# Changing a nanobody against an IS110-like transposase domain

The starting design is a nanobody modelled against a bacterial transposase IS110-like N-terminal domain-containing protein, possibly just one domain of it.

Target: MNYKQNEKINQVKESTLVVGIDIGSTTQHARAFDWRGIELGKVFPFSNSREGFESFKAWMQHLQDKYKKLDAIVGIEPTGHYWFDLGAYLEDEGILLVMVNPYAVKQTGQ

Starting nanobody: QVQLQESGGGLVQPGGSLRLSCAASGTSSDLEAMGWYRQAPGKERELVASIFEDDTINYAESVEGRFTISRDNVKNTLYLQMNSLKPEDTAMYYCRDLLKDSWGQGTQVTVSS

The two are predicted to dock like this:
């Protein structure tokens, strides 16, 4: 899985749904944002399983319809390896995945 | 907390119909994001249908066209209308509040001749 993180981040538009996922060992928590970083909707929990990934896709499509978002970018902090199955699912679905470096984010937030 | 209670399961012949109900109660139940799941013997639990606050609905391919999810916000109840039932629909069916990650106890659906 090779993502060109910097080029993908530059493609966020007003019509882009930005989704951040906090990866856990059993439960993932997704949050959605608009291009300004304003949170849309509520935190969505889903399991690291086919049933969980299906519910996450349904939730994401719902937000895209509600907020008129034409595409989506999913960002994760790559801690451990629990995201591998989710990453494969997103690739098969054609959903763009971007890895966020927690160390780089902390330094830029100064 | 939200509490979910399924009902409406039973034994039905192939081609028959059943309507499942899921009554929601508790201090914060509002049916904003709800799903029906099922688990057949020896298989993983799978999402069958979901419904969101704006009436966005999703169905598993295996039930599309045969099952209909709906809700009644006055009665605080989620429904699953199951038509043209097949033996492979035999499973324990669960109601779930997707946002609060709450599950009901399940109702058994058995389709056999």
């Amino acid at each position: 899985m090779n993502y060109k993180q910097n080029e993908k981040i530059n493609q966020v538009k007003e019509s882009t749904l930005v989704v951040g996922i906090d990866i856990g060992s059993t439960t993932q928590h997704a949050r959605a944002f608009d291009w300004r970083g304003i949170e849309l909707g509520k935190v969505f929990p889903f399991s690291n399983s086919r049933e969980g990934f299906e519910s996450f896709k349904a939730w994401m499509q719902h937000l895209q319809d509600k907020y008129k978002k034409l595409d989506a970018i999913v960002g994760i902090e790559p801690t451990g390896h629990y995201w591998f199955d989710l990453g494969a699912y997103l690739e098969d679905e054609g959903i763009l995945l971007v890895m966020v470096n927690p160390y780089a984010v902390k330094q830029t937030g100064q | 907390q939200v509490q979910l209670q399924e009902s409406g399961g039973g034994l039905v012949q192939p081609g028959g119909s059943l309507r499942l109900s899921c009554a929601a109660s508790g201090t914060s139940s509002d049916l904003e994001a709800m799903g029906w799941y099922r688990q057949a013997p020896g298989k993983e639990r799978e999402l069958v249908a979901s419904i969101f606050e704006d009436d966005t609905i999703n169905y598993a391919e295996s039930v599309e066209g045969r099952f209909t999810i709906s809700r009644d916000n006055v009665k605080n109840t989620l429904y699953l209308q199951m038509n043209s039932l097949k033996p492979e629909d035999t499973a324990m069916y669960y109601c779930r509040d997707l946002l609060k990650d709450s599950w009901g106890q399940g109702t058994q659906v058995t389709v056999s001749s």

Every structure and effect on binding here is computed, not measured. Numbering is sequential along each chain, not an antibody scheme, and residues are the nanobody's unless marked as the target's.

The framework and CDR2 lie against a target helix, with Phe52 on target Ala58, Trp59 and His62. CDR3 reaches target Lys42 and Phe44 alongside. Each candidate is compared with the parent sequence, the best design so far.

## Asn58Tyr/Asp101Glu

Q: Asn58 in CDR2 rests on target Ala58, and Asp101 in CDR3 grazes target Pro45. What happens when both grow?

A: The pair is predicted to be beneficial and becomes the parent sequence. Tyr58 packs against and hydrogen-bonds to target Gln61 and His62, also bonding to target Asp65. Glu101 packs on target Pro45. Extra reach may help at either site.

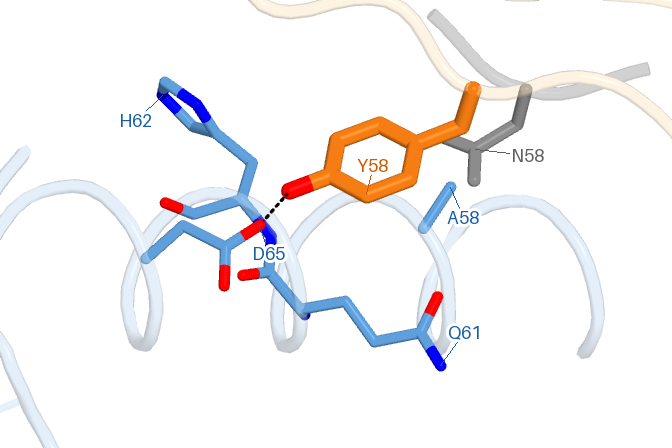
Asn58Tyr by target Ala58, Gln61, His62 and Asp65, with the old side chain gray, the new orange and the target blue. Throughout, dashed lines are the polar contacts of just the one model drawn; some don't hold up in repeat predictions, and the text doesn't count them.

## Ser50His/Asp54Lys/Leu98Ala

Q: In CDR2, Ser50 brushes target Ala58 and Asp54 hydrogen-bonds to target His62; CDR3's Leu98 meets target Phe44. How does replacing all three fare?

A: It is expected to enhance affinity, and all three carry forward. Ala98 still meets target Phe44, but His50 and Lys54 make no lasting contact, and several hydrogen bonds disappear. The contacts do not explain the gain.

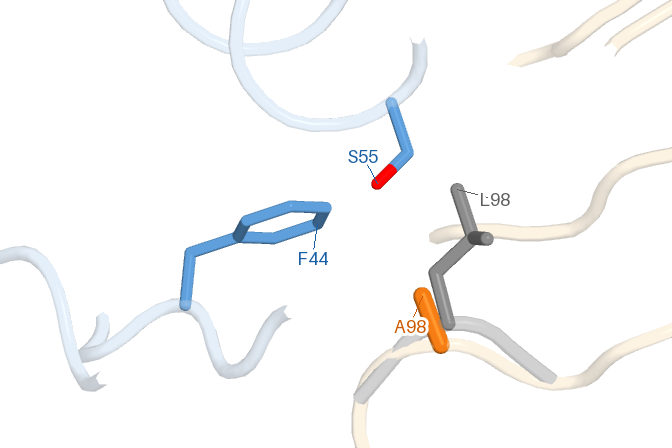
Leu98Ala near target Phe44 and Ser55.

## Tyr58Arg

Q: Tyr58 now lies on target Ala58 and Gln61. What does a positive side chain do here?

A: It is predicted to weaken binding greatly. Arg58 keeps both contacts and adds a salt bridge to target Asp65, which perhaps cannot make up for losing a rigid ring.

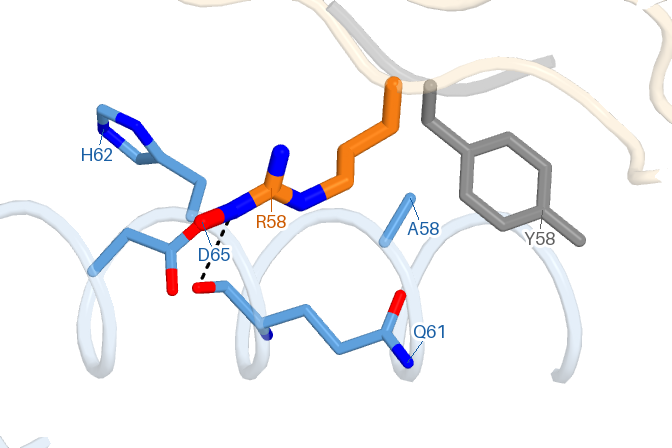
Tyr58Arg with target Ala58, Gln61, His62 and Asp65.

## Ala98Glu

Q: Ala98 touches target Phe44. What follows from making it acidic?

A: The change is predicted to be strongly deleterious, leaving no reliable docking. Burying a carboxylate against an aromatic ring is probably costly.

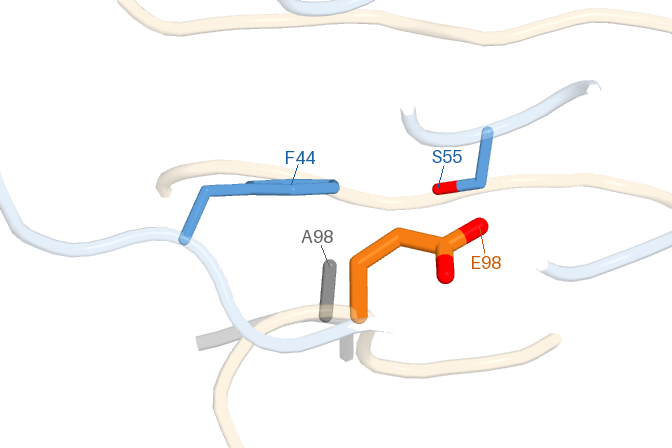
Ala98Glu beside target Phe44 and Ser55.

## Thr56Phe/Ala98Tyr/Leu99His

Q: CDR2's Thr56 hydrogen-bonds to target His62, Ala98 meets target Phe44, and CDR3's Leu99 skims target Lys42 through Pro45. How do three rings fare?

A: Expected affinity falls sharply, and the binding mode is uncertain. Phenylalanine lacks threonine's hydroxyl, though crowding from any ring could also matter.

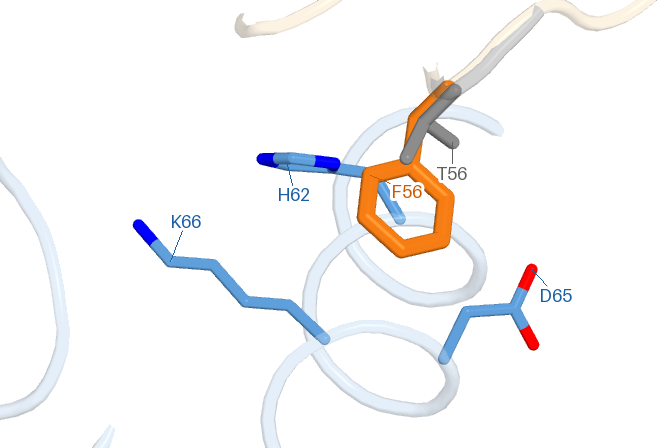
Thr56Phe overlaid on the parent's pose, near target His62, Asp65 and Lys66.

## Tyr58Asn/Ala98Tyr/Glu101Asp

Q: Tyr58 covers target Ala58 and Gln61, Ala98 target Phe44, and Glu101 target Pro45. What if 58 and 101 revert while 98 becomes tyrosine?

A: This is predicted to weaken binding severely, with no dependable placement. It undoes the first favorable pair, so Tyr98 cannot be singled out.

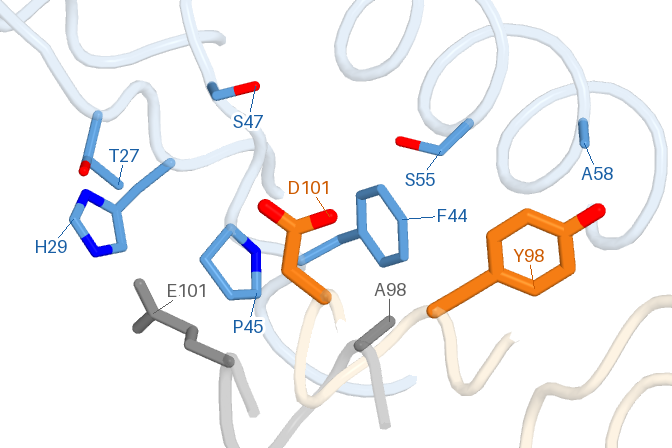
Ala98Tyr/Glu101Asp around target Thr27, Phe44 and Pro45.

## Thr56Tyr/Tyr58Leu/Leu99Trp

Q: Thr56 bonds to target His62, Tyr58 covers target Ala58 and Gln61, and Leu99 skims target Lys42 through Pro45. What does redistributing bulk do?

A: It is expected to reduce affinity greatly. Trp99 packs along that stretch and Tyr56 bonds to target Asp65 instead, but Leu58 misses target Gln61. Framework salt bridges to target Arg50 and Glu51 vanish. These losses may outweigh the gains.

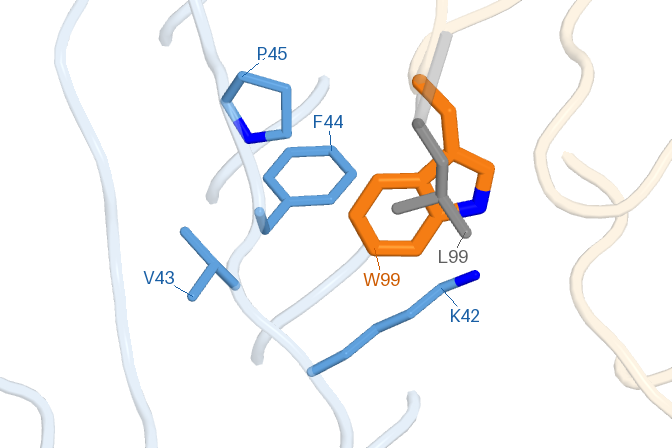
Leu99Trp along target Lys42, Val43, Phe44 and Pro45.

## Phe52Glu/Leu99Gly

Q: Phe52 sits on target Ala58, Trp59 and His62, while Leu99 lightly touches target Lys42 through Pro45. What do glutamate and glycine bring?

A: Predicted binding is far weaker, with no convincing complex. Charge probably suits Phe52's largely nonpolar patch poorly, and glycine may loosen CDR3.

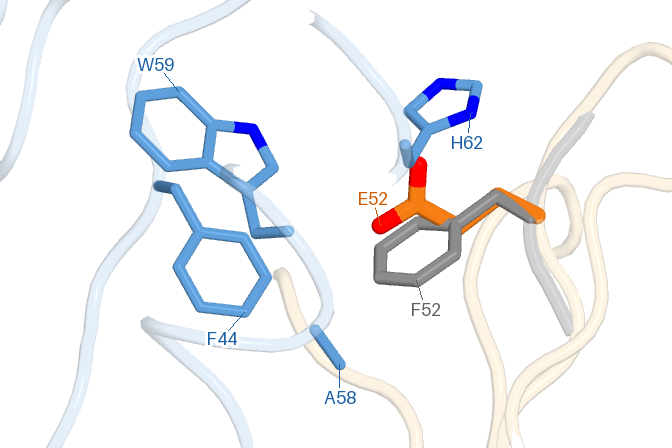
Phe52Glu overlaid on the parent's pose, by target Ala58, Trp59 and His62.

## Glu101Ile

Q: Glu101 rests against target Pro45. How does a branched hydrocarbon compare?

A: Isoleucine is predicted to be highly deleterious, and docking becomes unreliable. Glutamate's reach or polarity may matter, although its one contact does not settle why.

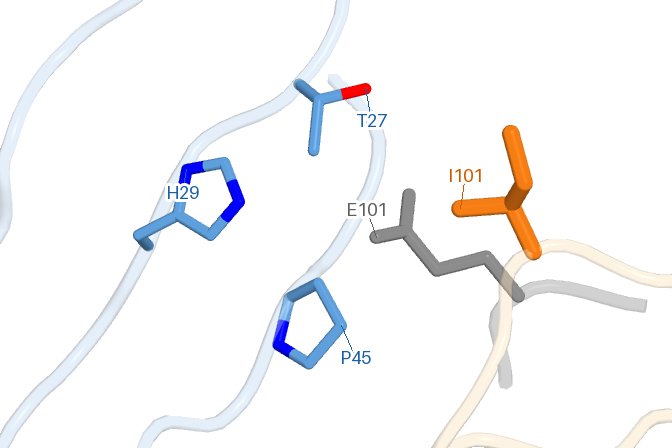
Glu101Ile overlaid on the parent's pose, near target Thr27, His29 and Pro45.

## Phe52Met/Glu53Gln/Ala98Thr

Q: Phe52 covers target Ala58, Trp59 and His62, neighboring Glu53 pairs with target Lys66, and Ala98 meets target Phe44. What do these modest substitutions do?

A: Together they are expected to reduce affinity steeply, leaving the orientation unresolved. Losing the ring, losing the charge or adding a branch could each contribute.

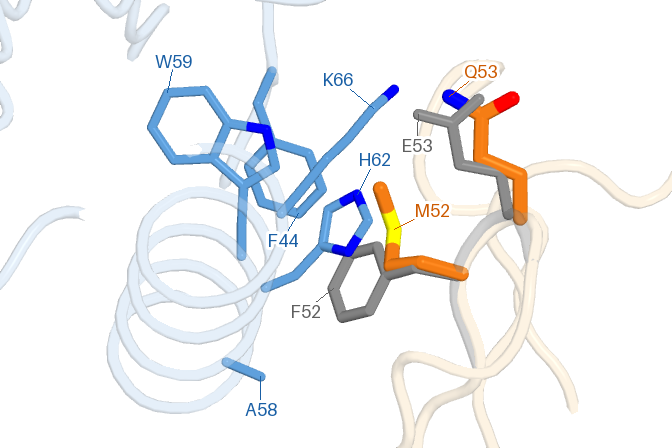
Phe52Met/Glu53Gln overlaid on the parent's pose, with target Trp59, His62 and Lys66.

## Tyr58Met/Glu101Asp

Q: Tyr58 contacts target Ala58 and Gln61, and Glu101 target Pro45. What about methionine and a shorter acid?

A: The predicted effect is strongly deleterious, without a trustworthy binding mode. Either change may thin the packing.

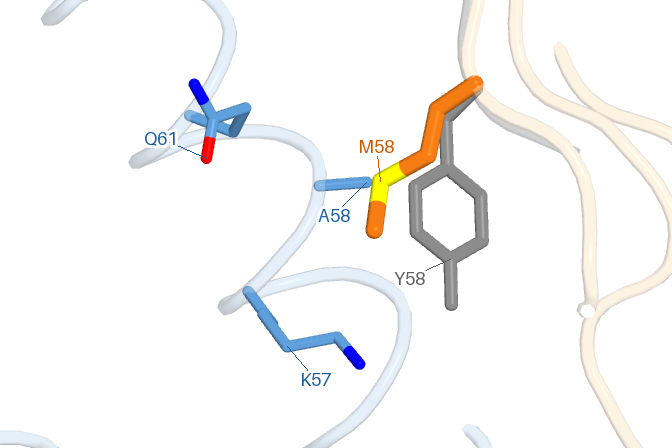
Tyr58Met near target Lys57, Ala58 and Gln61.

## Leu99Tyr

Q: Leu99 only skims target Lys42 through Pro45. What does tyrosine do there?

A: It is predicted to strengthen binding and joins the parent sequence. Tyr99 packs on target Lys42, Phe44 and Pro45, and Glu53 regains a hydrogen bond to target His62. The ring likely covers surface that leucine hardly reaches.

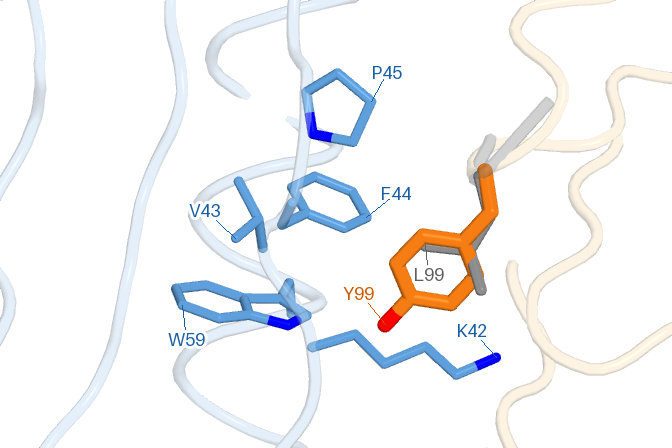
Leu99Tyr among target Lys42, Phe44, Pro45 and Trp59.

## Asp30Asn/Tyr99Leu

Q: Asp30 in CDR1 has no persistent partner, while Tyr99 covers target Lys42, Phe44 and Pro45. What if asparagine accompanies leucine's return?

A: This is expected to reduce affinity. Asn30 also lacks a partner, and Leu99 makes only glancing contact. Lost packing is the likely cause, consistent with the previous candidate.

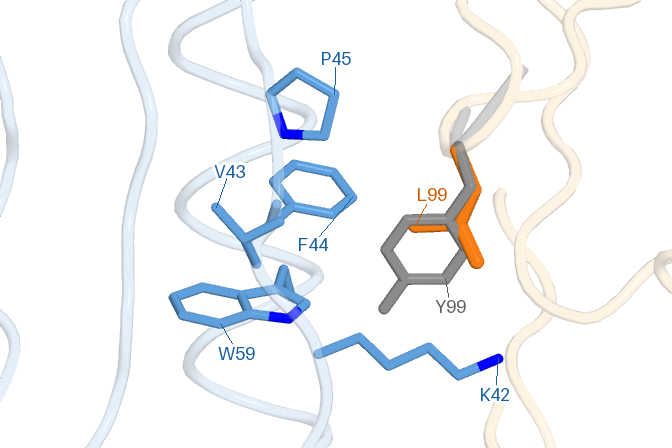
Tyr99Leu by target Lys42, Val43, Phe44 and Pro45.

## Glu32Tyr/Glu53Asn/Tyr58Gln

Q: CDR1's Glu32 and CDR2's Glu53 form salt bridges with target Lys42 and Lys66, and Tyr58 covers target Ala58 and Gln61. How do these neutral replacements fare?

A: They are predicted to weaken binding drastically, and no clear docking emerges. Removing both salt bridges and the ring at 58 offers several possible causes.

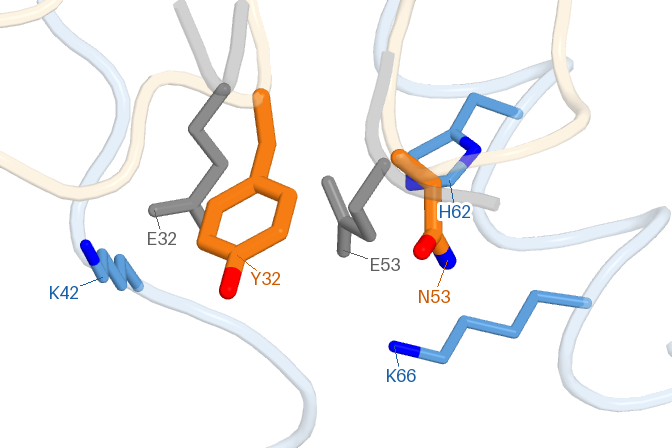
Glu32Tyr/Glu53Asn overlaid on the parent's pose, with target Lys42, His62 and Lys66.

## Glu53Leu/Tyr58Asn

Q: Glu53 engages target His62 and Lys66; Tyr58 lies on target Ala58 and Gln61. What do leucine and asparagine offer?

A: Expected affinity drops substantially. Asn58 meets target Ala58 and hydrogen-bonds to target Gln61, but Leu53 merely brushes target His62. The lost salt bridge and ring may both count.

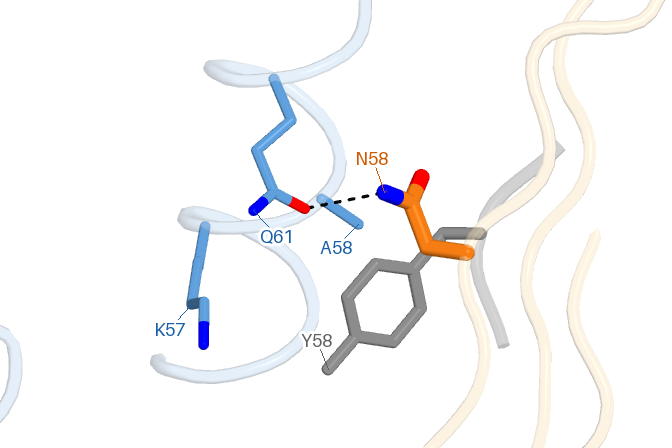
Tyr58Asn beside target Lys57, Ala58 and Gln61.

## Glu32Leu/Ala98Leu/Tyr99Phe

Q: Glu32 pairs with target Lys42, Ala98 meets target Phe44, and Tyr99 touches both plus target Pro45. What does greater hydrophobicity do?

A: The combination is predicted to be very deleterious, with docking in doubt. Leu98 is accommodated in the starting design, so the missing salt bridge or hydroxyl may matter more.

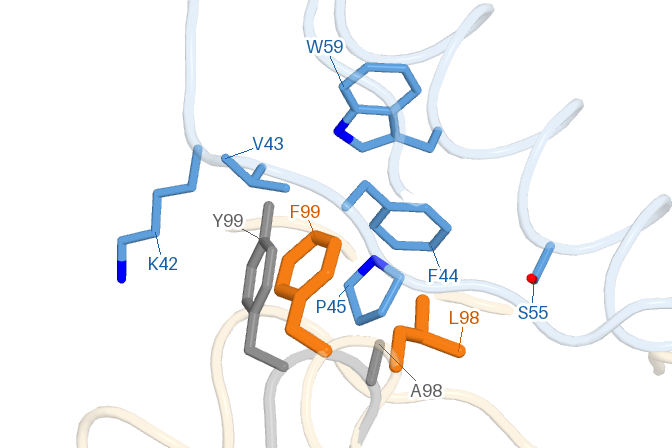
Ala98Leu/Tyr99Phe overlaid on the parent's pose, near target Lys42, Phe44 and Pro45.

## Phe52Tyr

Q: Phe52 nestles against target Ala58, Trp59 and His62. What difference does one hydroxyl make?

A: It is predicted to weaken binding markedly, leaving no credible placement. The site may be too snug or nonpolar for the added group.

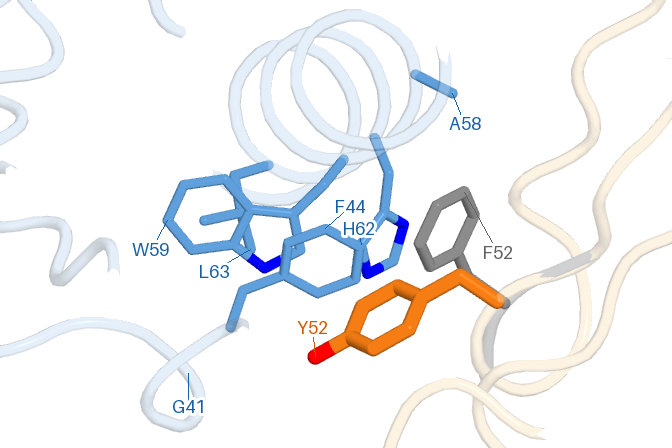
Phe52Tyr overlaid on the parent's pose, among target Phe44, Ala58, Trp59 and His62.

## The resulting design

The best design is the Leu99Tyr candidate, carrying Ser50His/Asp54Lys/Asn58Tyr/Leu98Ala/Leu99Tyr/Asp101Glu. It has a confidently modelled interface and is predicted to bind far better than the start.

Final nanobody: QVQLQESGGGLVQPGGSLRLSCAASGTSSDLEAMGWYRQAPGKERELVAHIFEKDTIYYAESVEGRFTISRDNVKNTLYLQMNSLKPEDTAMYYCRDAYKESWGQGTQVTVSS

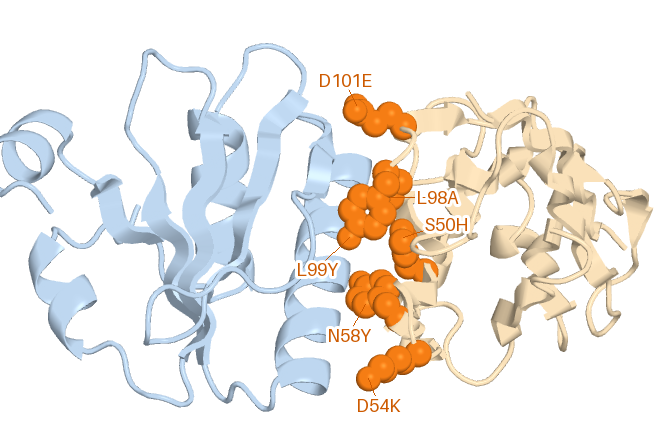
The final complex, with the target pale blue, the nanobody pale orange and side chains differing from the start as orange spheres.

## What this target wants

Along the target helix, the predictions favor Phe52 against target Ala58, Trp59 and His62, and Tyr58 over target Ala58 and Gln61. Beside it, they favor Tyr99 across target Lys42, Phe44 and Pro45, small, nonpolar Ala98 on target Phe44, and Glu101 reaching target Pro45.

They also support keeping acidic Glu32 and Glu53 opposite target Lys42 and Lys66, and Thr56's hydroxyl near target His62, though these change only in combinations. The framework adds contacts with target Arg50, Glu51 and Glu54.

The clearest things to avoid, each predicted to be very costly alone, are tyrosine at 52, arginine at 58, glutamate at 98 and isoleucine at 101.